Nanobody substitutions against an archaeal HemS/ChuX protein

The binder covers a surface of strands and neighbouring loops, where hydrophobic side chains lie among lysines, aspartates and asparagines. This surface belongs to a haemin-degrading HemS/ChuX domain-containing protein from Archaea, and the sequence used may be a single domain of it. All structures and changes in binding described here are computed predictions, not measurements.

Target sequence: MLFDLLSDIVKIDDVLLIIKNNVAVSETRSNSLSIRQKEKWITIGDNDGPSHMHINSELITHAEFVEEQKPDLISFSIRFYDQNQERVIGAFFTKMYDLNNHLVVGRKKIYDDLNQKYGSKIKF

Starting nanobody: EVQLVESGGGLVQPGRSLTLSCAASGFTSSIDWMGWYRQAPGKQRELVAAIMDGSTDYADSVKGRFTISRDNAKNSIYLQMNSLRPEDTALYYCAARDSVNNPYYWGQGTQVTVSS

Structure prediction before any mutation:
Amino acid sequence: MLFDLLSDIVKIDDVLLIIKNNVAVSETRSNSLSIRQKEKWITIGDNDGPSHMHINSELITHAEFVEEQKPDLISFSIRFYDQNQERVIGAFFTKMYDLNNHLVVGRKKIYDDLNQKYGSKIKF
Amino acid sequence: EVQLVESGGGLVQPGRSLTLSCAASGFTSSIDWMGWYRQAPGKQRELVAAIMDGSTDYADSVKGRFTISRDNAKNSIYLQMNSLRPEDTALYYCAARDSVNNPYYWGQGTQVTVSS
């Protein structure tokens, strides 16, 4: 379920919700954000708060847990796609590594438990 | 584009001090982590000092002698190096990691040479 997955993500601190197009990148940190749904619209953040977003749940067709190997580190994300296979939202886990660039085992477990709960590839 | 520019290196006598500076520019994502690495000839690159969200950590070999600091307004970090020793001689690199663990960005380095 899309709402259940987004709700679980928003409850985790220090996840960046990223929306990117040819002109701009918007990054919203998950900390202290609310989430709710009315009909097709999922809203993250309070309408009268410093920022919020409205997500058309009918236009997100699938999601994927992605561990992307970088030269020194692994990027951990959950990526949301439309019917054209375009990434429309990315949830990127920050703070996966400590000051000494060692993986934070407890935070990796949070990512892995979520991956186990929903599977690596999810259709909505 | 992303740039990290180090400065402040030089030749100094043992027991003296230097301050290294690193200015970061061109980033389109948040920078959570910044740090200083050093590499002596024939040795592997080692992390010397790091700063993330106000927390700091240091290599054992420099603890008590080196201090990292960050100016959030300038996206710059500094390395105050006191009580310098010959074994601190190395090429010092500034590094940054954005919030989503994109590849480390590296400067070209600044040479520190501690010799009589």

Numbering runs sequentially along each chain and follows no antibody scheme. Substitutions are always in the binder, and each mutant is made from the running best, initially the starting nanobody.

1. Problem: Binder Tyr104, in CDR3, lies against target Asp72, Leu73 and Asn101, and hydrogen-bonds to that asparagine. What does Y104F do? Solution: Predicted affinity increases, and Y104F is carried forward. Phe104 keeps the same neighbours, losing the bond to target Asn101 but gaining one from its backbone to target Asp72. The ring therefore seems more useful than the hydroxyl.

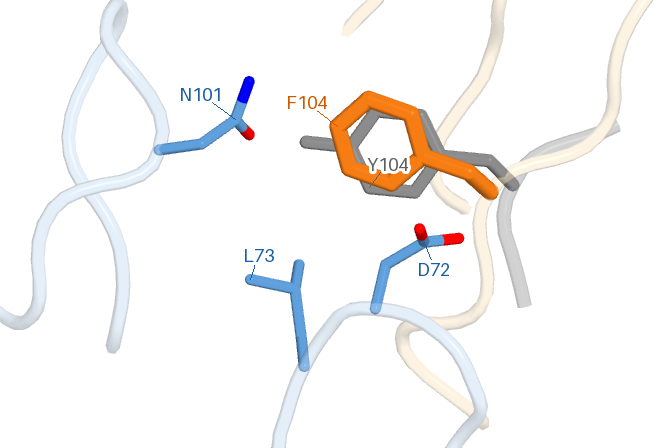
Y104F, with the old side chain in gray, the new one in orange, and target Asp72, Leu73 and Asn101 in blue. Throughout, dashed lines are the polar contacts of just the one model drawn; some don't hold up in repeat predictions, and the text doesn't count them.

2. Problem: Binder Arg97, in CDR3, rests on target Leu73 and Tyr97 and hydrogen-bonds to the target's Tyr97 backbone and Asn101. How does R97M fare? Solution: The predicted loss is large, and the mutant cannot be placed reliably on the target. Methionine is long and flexible but cannot donate arginine's hydrogen bonds, which is the likely cause.

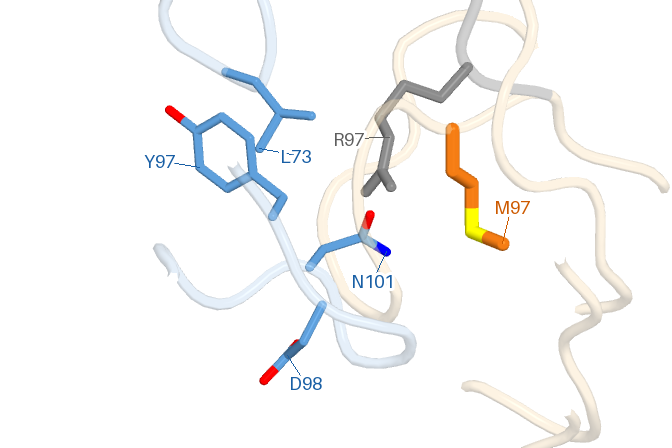
R97M overlaid on the earlier pose, beside target Leu73, Tyr97, Asp98 and Asn101.

3. Problem: Binder Asn102, in CDR3, touches target Leu73. What follows from lengthening it with N102Q? Solution: Predicted affinity is about the same, so the running best stands. Gln102 also reaches target Ile74 and Tyr97, but the wider contact brings no clear benefit in this mutant.

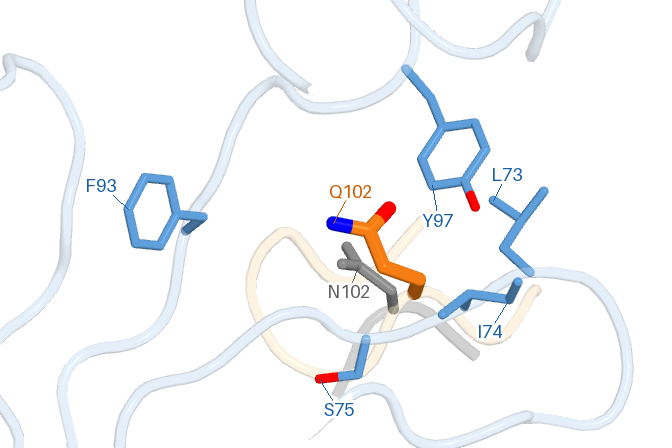
N102Q among target Leu73, Ile74, Ser75, Phe93 and Tyr97.

4. Problem: In CDR1, binder Ser29 grazes target Glu27, while Trp33 contacts target Leu99 and Asn101 and bonds to the leucine's backbone. Binder Ser55, in CDR2, grazes the same leucine, and Arg97 holds target Tyr97 and Asn101. What happens with S29Q, W33I, S55W and R97Q? Solution: By the model, this mutant is far less likely to bind, and its position is uncertain. Losing Arg97 could be enough, although the substitutions cannot be separated.

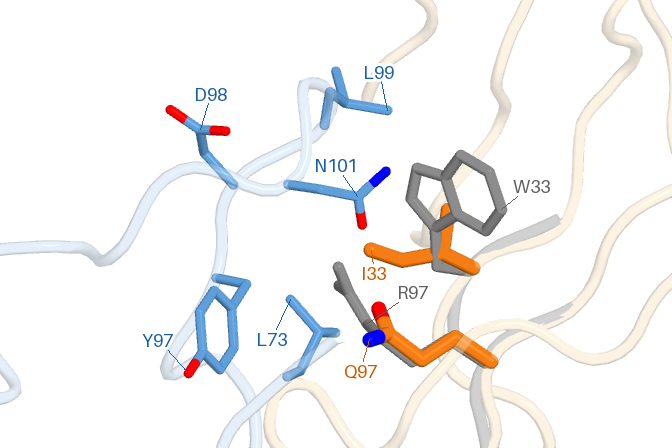
R97Q and W33I on the earlier pose, with target Leu73, Tyr97, Leu99 and Asn101.

5. Problem: In CDR3, binder Ser99 touches target Thr94, and Val100 sits against target Ile18 and Phe92, its backbone bonded to target Ser75. Binder Trp33 and Arg97 hold the loop around target Leu99. What of W33L, R97K, S99L and V100W? Solution: The modelled interaction gets much weaker, with no dependable pose. Lysine keeps the charge but may not reproduce arginine's hydrogen bonds, and tryptophan may crowd the strands.

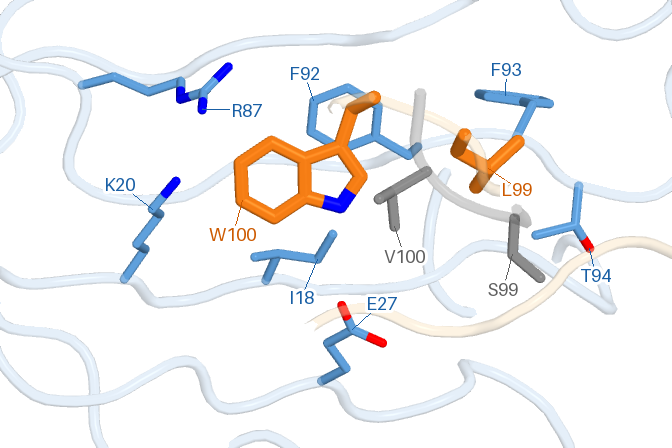
V100W and S99L near target Ile18, Glu27, Phe92 and Thr94.

6. Problem: Binder Ser30, in CDR1, skims target Leu16, Glu27 and Arg29, and Asp53, in CDR2, forms a salt bridge with target Lys95. Binder Ser55 and Arg97 sit as before. How do S30G, D53R, S55R and R97T fare? Solution: Predicted affinity decreases sharply, and no trustworthy complex emerges. Beyond the loss of Arg97, a positive charge facing target Lys95 is plausibly unfavorable.

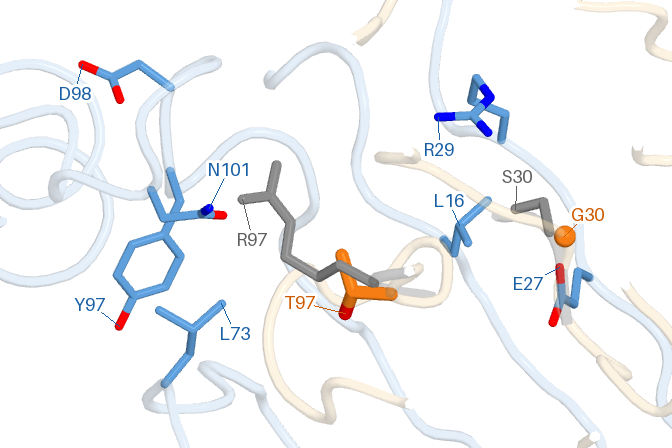
R97T and S30G on the earlier pose, with target Leu16, Glu27, Leu73 and Tyr97.

7. Problem: Binder Asp32, in CDR1, brushes target Thr94 and Lys95, while Met52, in CDR2, lies across target Lys95, Asp98 and Leu99. Binder Ser55 borders that leucine, and Val100 meets the strands. What do D32Y, M52L, S55R and V100I do? Solution: They bring a large predicted loss even with Arg97 intact. Added bulk may be responsible, but without a reliable pose the contacts cannot explain it.

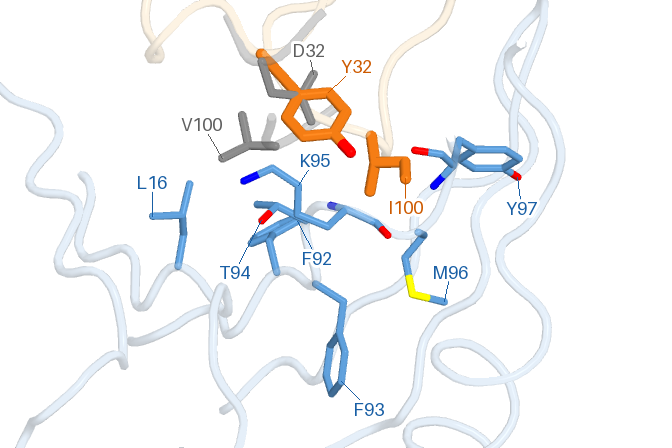
V100I and D32Y on the earlier pose, near target Leu16, Phe92, Thr94 and Lys95.

8. Problem: Binder Ile51, in CDR2, lightly touches target Leu99, which Met52 contacts more fully. Binder Arg97 holds the target's loops, and Val100 meets its strands. What results from I51W, M52I, R97F and V100N? Solution: Binding becomes far less likely by the model, and the arrangement is unresolved. Phenylalanine lacks arginine's hydrogen-bond donors, and asparagine probably suits the hydrophobic patch poorly, though neither effect is isolated.

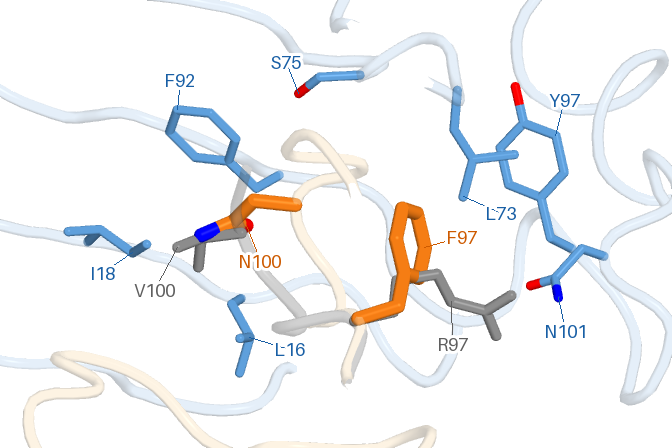
R97F and V100N on the earlier pose, with target Ile18, Leu73, Phe92 and Tyr97.

9. Problem: Binder Asp57, in CDR2, hydrogen-bonds to target Asn100. What does removing its charge with D57N do? Solution: The modelled interaction is essentially unchanged, and the running best still carries only Y104F. Asn57 keeps the bond and touches target Leu99, suggesting that the charge is dispensable.

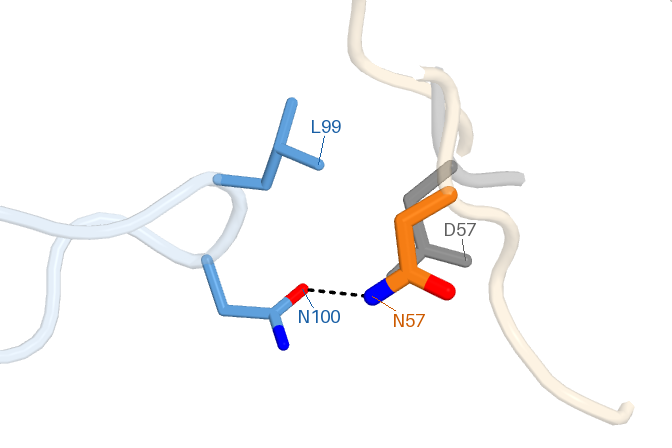
D57N beside target Leu99 and Asn100.

10. Problem: Binder Trp33 and Met52 both contact target Leu99, the tryptophan also bonding to its backbone. In CDR3, Ser99 meets target Thr94 and Pro103 grazes target Lys70. What comes of W33A, M52R, S99G and P103L? Solution: There is a predicted gain, and all four join the running best. Ala33 and Gly99 make only faint contact, Arg52 lies against target Leu99, and Leu103 rests on target Lys70. Binder Asn102 now touches target Tyr97 and bonds to the backbone of target Ile74, while Val100 loses its bond to target Ser75. Adding glycine and removing proline may let CDR3 resettle, but no single substitution can be credited.

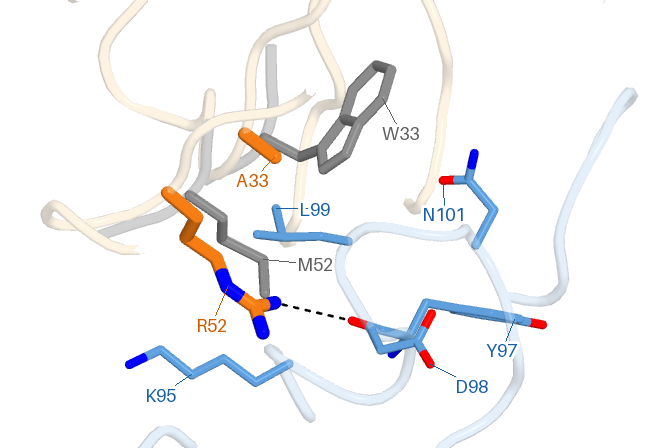
M52R and W33A with target Lys95, Tyr97, Asp98, Leu99 and Asn101.

11. Problem: Binder Asp53 has no steady target contact in this running best. What does D53L do? Solution: Predicted affinity decreases steeply, and the binder finds no convincing placement. The current contacts do not explain this. The earlier salt bridge suggests that a negative charge near target Lys95 still matters, or the aspartate may support the shape of CDR2.

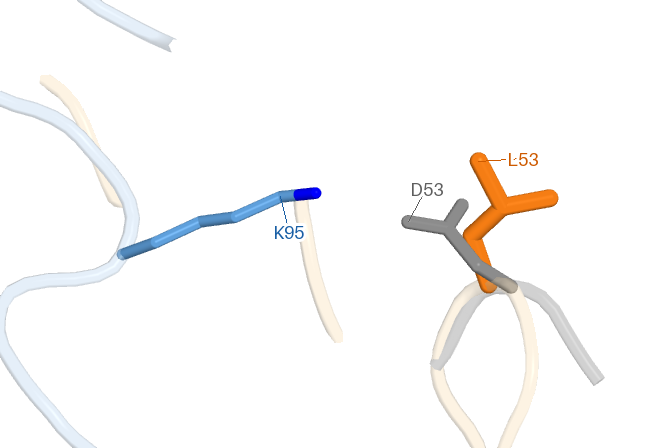
D53L on the earlier pose, near target Lys95.

12. Problem: Binder Ser55 grazes target Leu99, and Val100 contacts target Phe92. The binder's own Asn101, in CDR3, skims target Lys70, Ser75 and Phe92, and Leu103 rests on that lysine. How do S55P, V100L, N101T and L103F fare? Solution: The modelled interaction is far weaker, with its geometry in doubt. Proline may distort CDR2, or the larger CDR3 side chains may fit poorly.

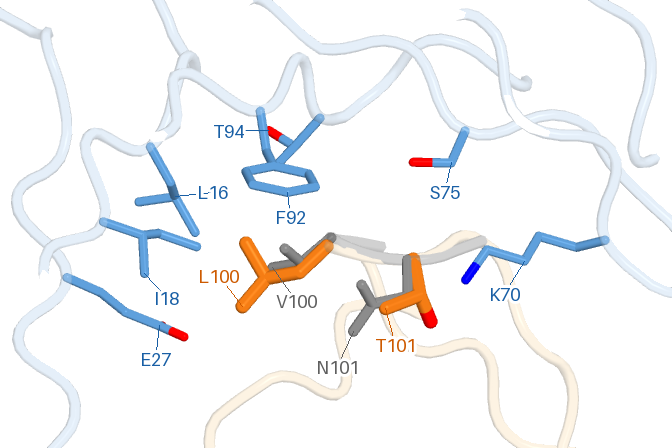
V100L and N101T on the earlier pose, with target Leu16, Lys70, Ser75 and Phe92.

13. Problem: Binder Arg97 retains its contacts with target Leu73, Tyr97 and Asn101, and now also bonds to the backbone of target Asp98. What does R97I do? Solution: A large predicted loss follows. Ile97 only just reaches target Leu73 and Asn101, and the hydrogen bonds are gone. New contacts elsewhere, including binder Ser30 to target Glu27, apparently cannot compensate.

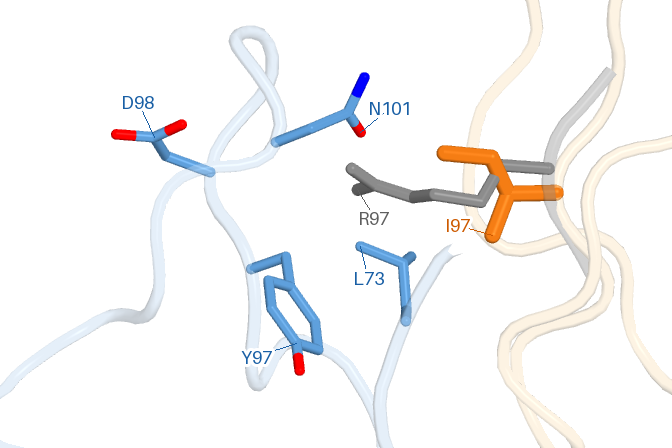
R97I with target Leu73, Tyr97, Asp98 and Asn101.

14. Problem: Binder Asn102 now touches target Leu73, Ile74 and Tyr97 and bonds to the isoleucine's backbone. What does N102Q do in this setting? Solution: The modelled interaction gets stronger, and the substitution is kept. Gln102 gives up that bond but adds contact with target Ser75, and the backbone of binder Asn101 bonds to target Lys70. Since N102Q is neutral in mutant 3, its benefit probably depends on the substitutions from mutant 10.

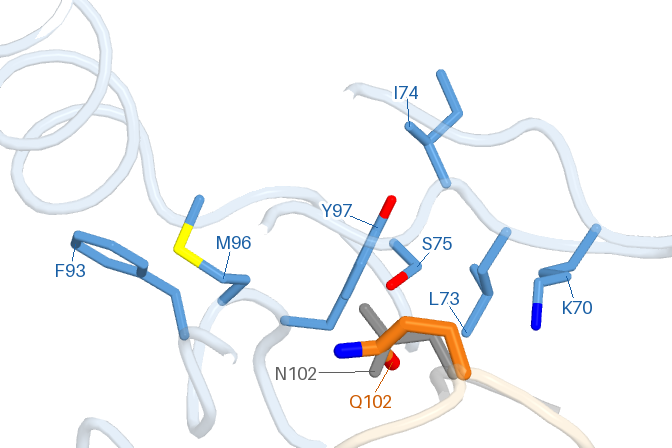
N102Q with target Lys70, Leu73, Ile74, Ser75 and Tyr97.

15. Problem: Binder Thr56, in CDR2, brushes target Leu99, while Asp57 contacts that leucine and bonds to target Asn100. Binder Arg97 and Gln102 both lie against target Leu73 and Tyr97. What follows from T56L, D57N, R97Y and Q102M? Solution: The mutant is much less likely to bind, by the model, and has no reliable pose. Replacing Arg97 is the leading suspect, whereas D57N alone is neutral in mutant 9.

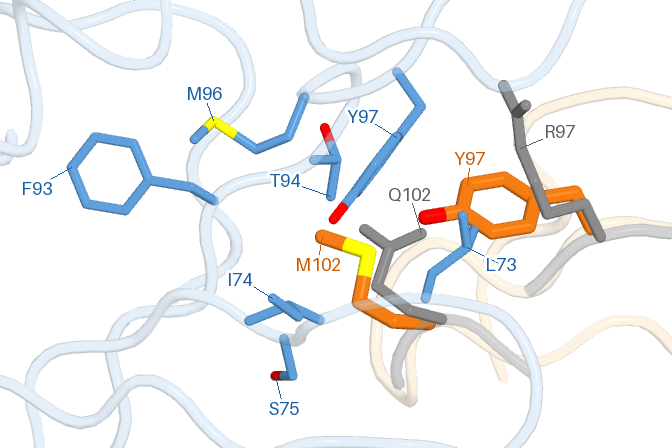
Q102M and R97Y near target Leu73, Ile74, Ser75 and Tyr97.

16. Problem: Binder Asp32 has no steady partner, Arg52 bonds to the backbone of target Tyr97 and contacts target Leu99, and Ser55 grazes that leucine. The backbone of binder Asn101 bonds to target Lys70. What do D32L, R52L, S55Y and N101M do? Solution: Predicted affinity decreases greatly, leaving the placement uncertain. Leucine cannot make the side-chain hydrogen bonds of Arg52, which may contribute, but the other substitutions could matter as much.

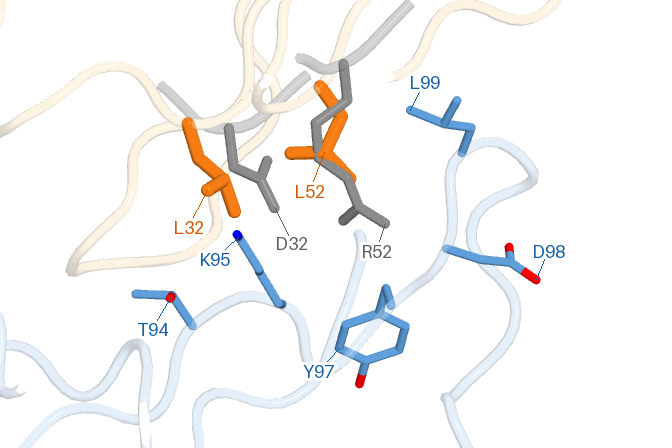
R52L and D32L near target Thr94, Lys95, Tyr97 and Leu99.

The best design overall is mutant 14: EVQLVESGGGLVQPGRSLTLSCAASGFTSSIDAMGWYRQAPGKQRELVAAIRDGSTDYADSVKGRFTISRDNAKNSIYLQMNSLRPEDTALYYCAARDGVNQLFYWGQGTQVTVSS

It carries W33A, M52R, S99G, N102Q, P103L and Y104F. Its predicted gain over the start is large, and confidence in its modelled interface is moderate.

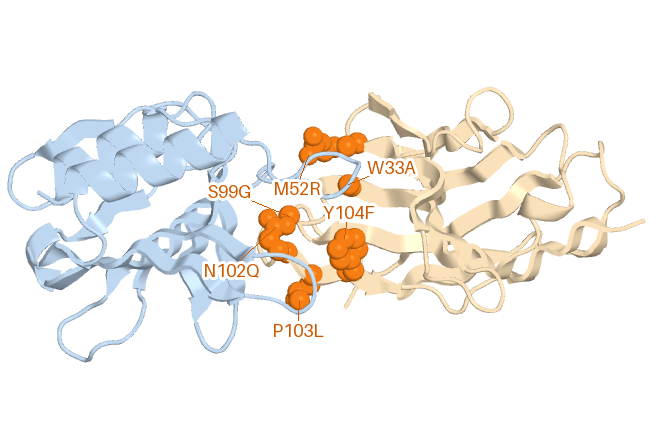
The whole final complex, with the target pale blue, the binder pale orange, and side chains that differ from the start as orange spheres.

The predictions favor, most clearly, arginine at binder position 97, where it can lie against target Leu73 and Tyr97 while hydrogen-bonding to the target's loop backbone and Asn101. Every mutant replacing it suffers a large predicted loss. They also favor Asp53 near target Lys95, and either aspartate or asparagine at position 57 to bond with target Asn100.

Elsewhere in CDR3, the preference is for a phenyl ring at 104 against target Asp72, Leu73 and Asn101, and for glutamine at 102 along target Leu73 to Ser75. The glutamine shows its predicted benefit alongside binder Ala33, Arg52, Gly99 and Leu103, which are supported only as a group. A compact valine at 100 appears to suit target Phe92, though it is never changed alone. The predictions argue against hydrophobic replacements for binder Arg97 or Asp53, and against assuming that a residue with no steady contact is free to change.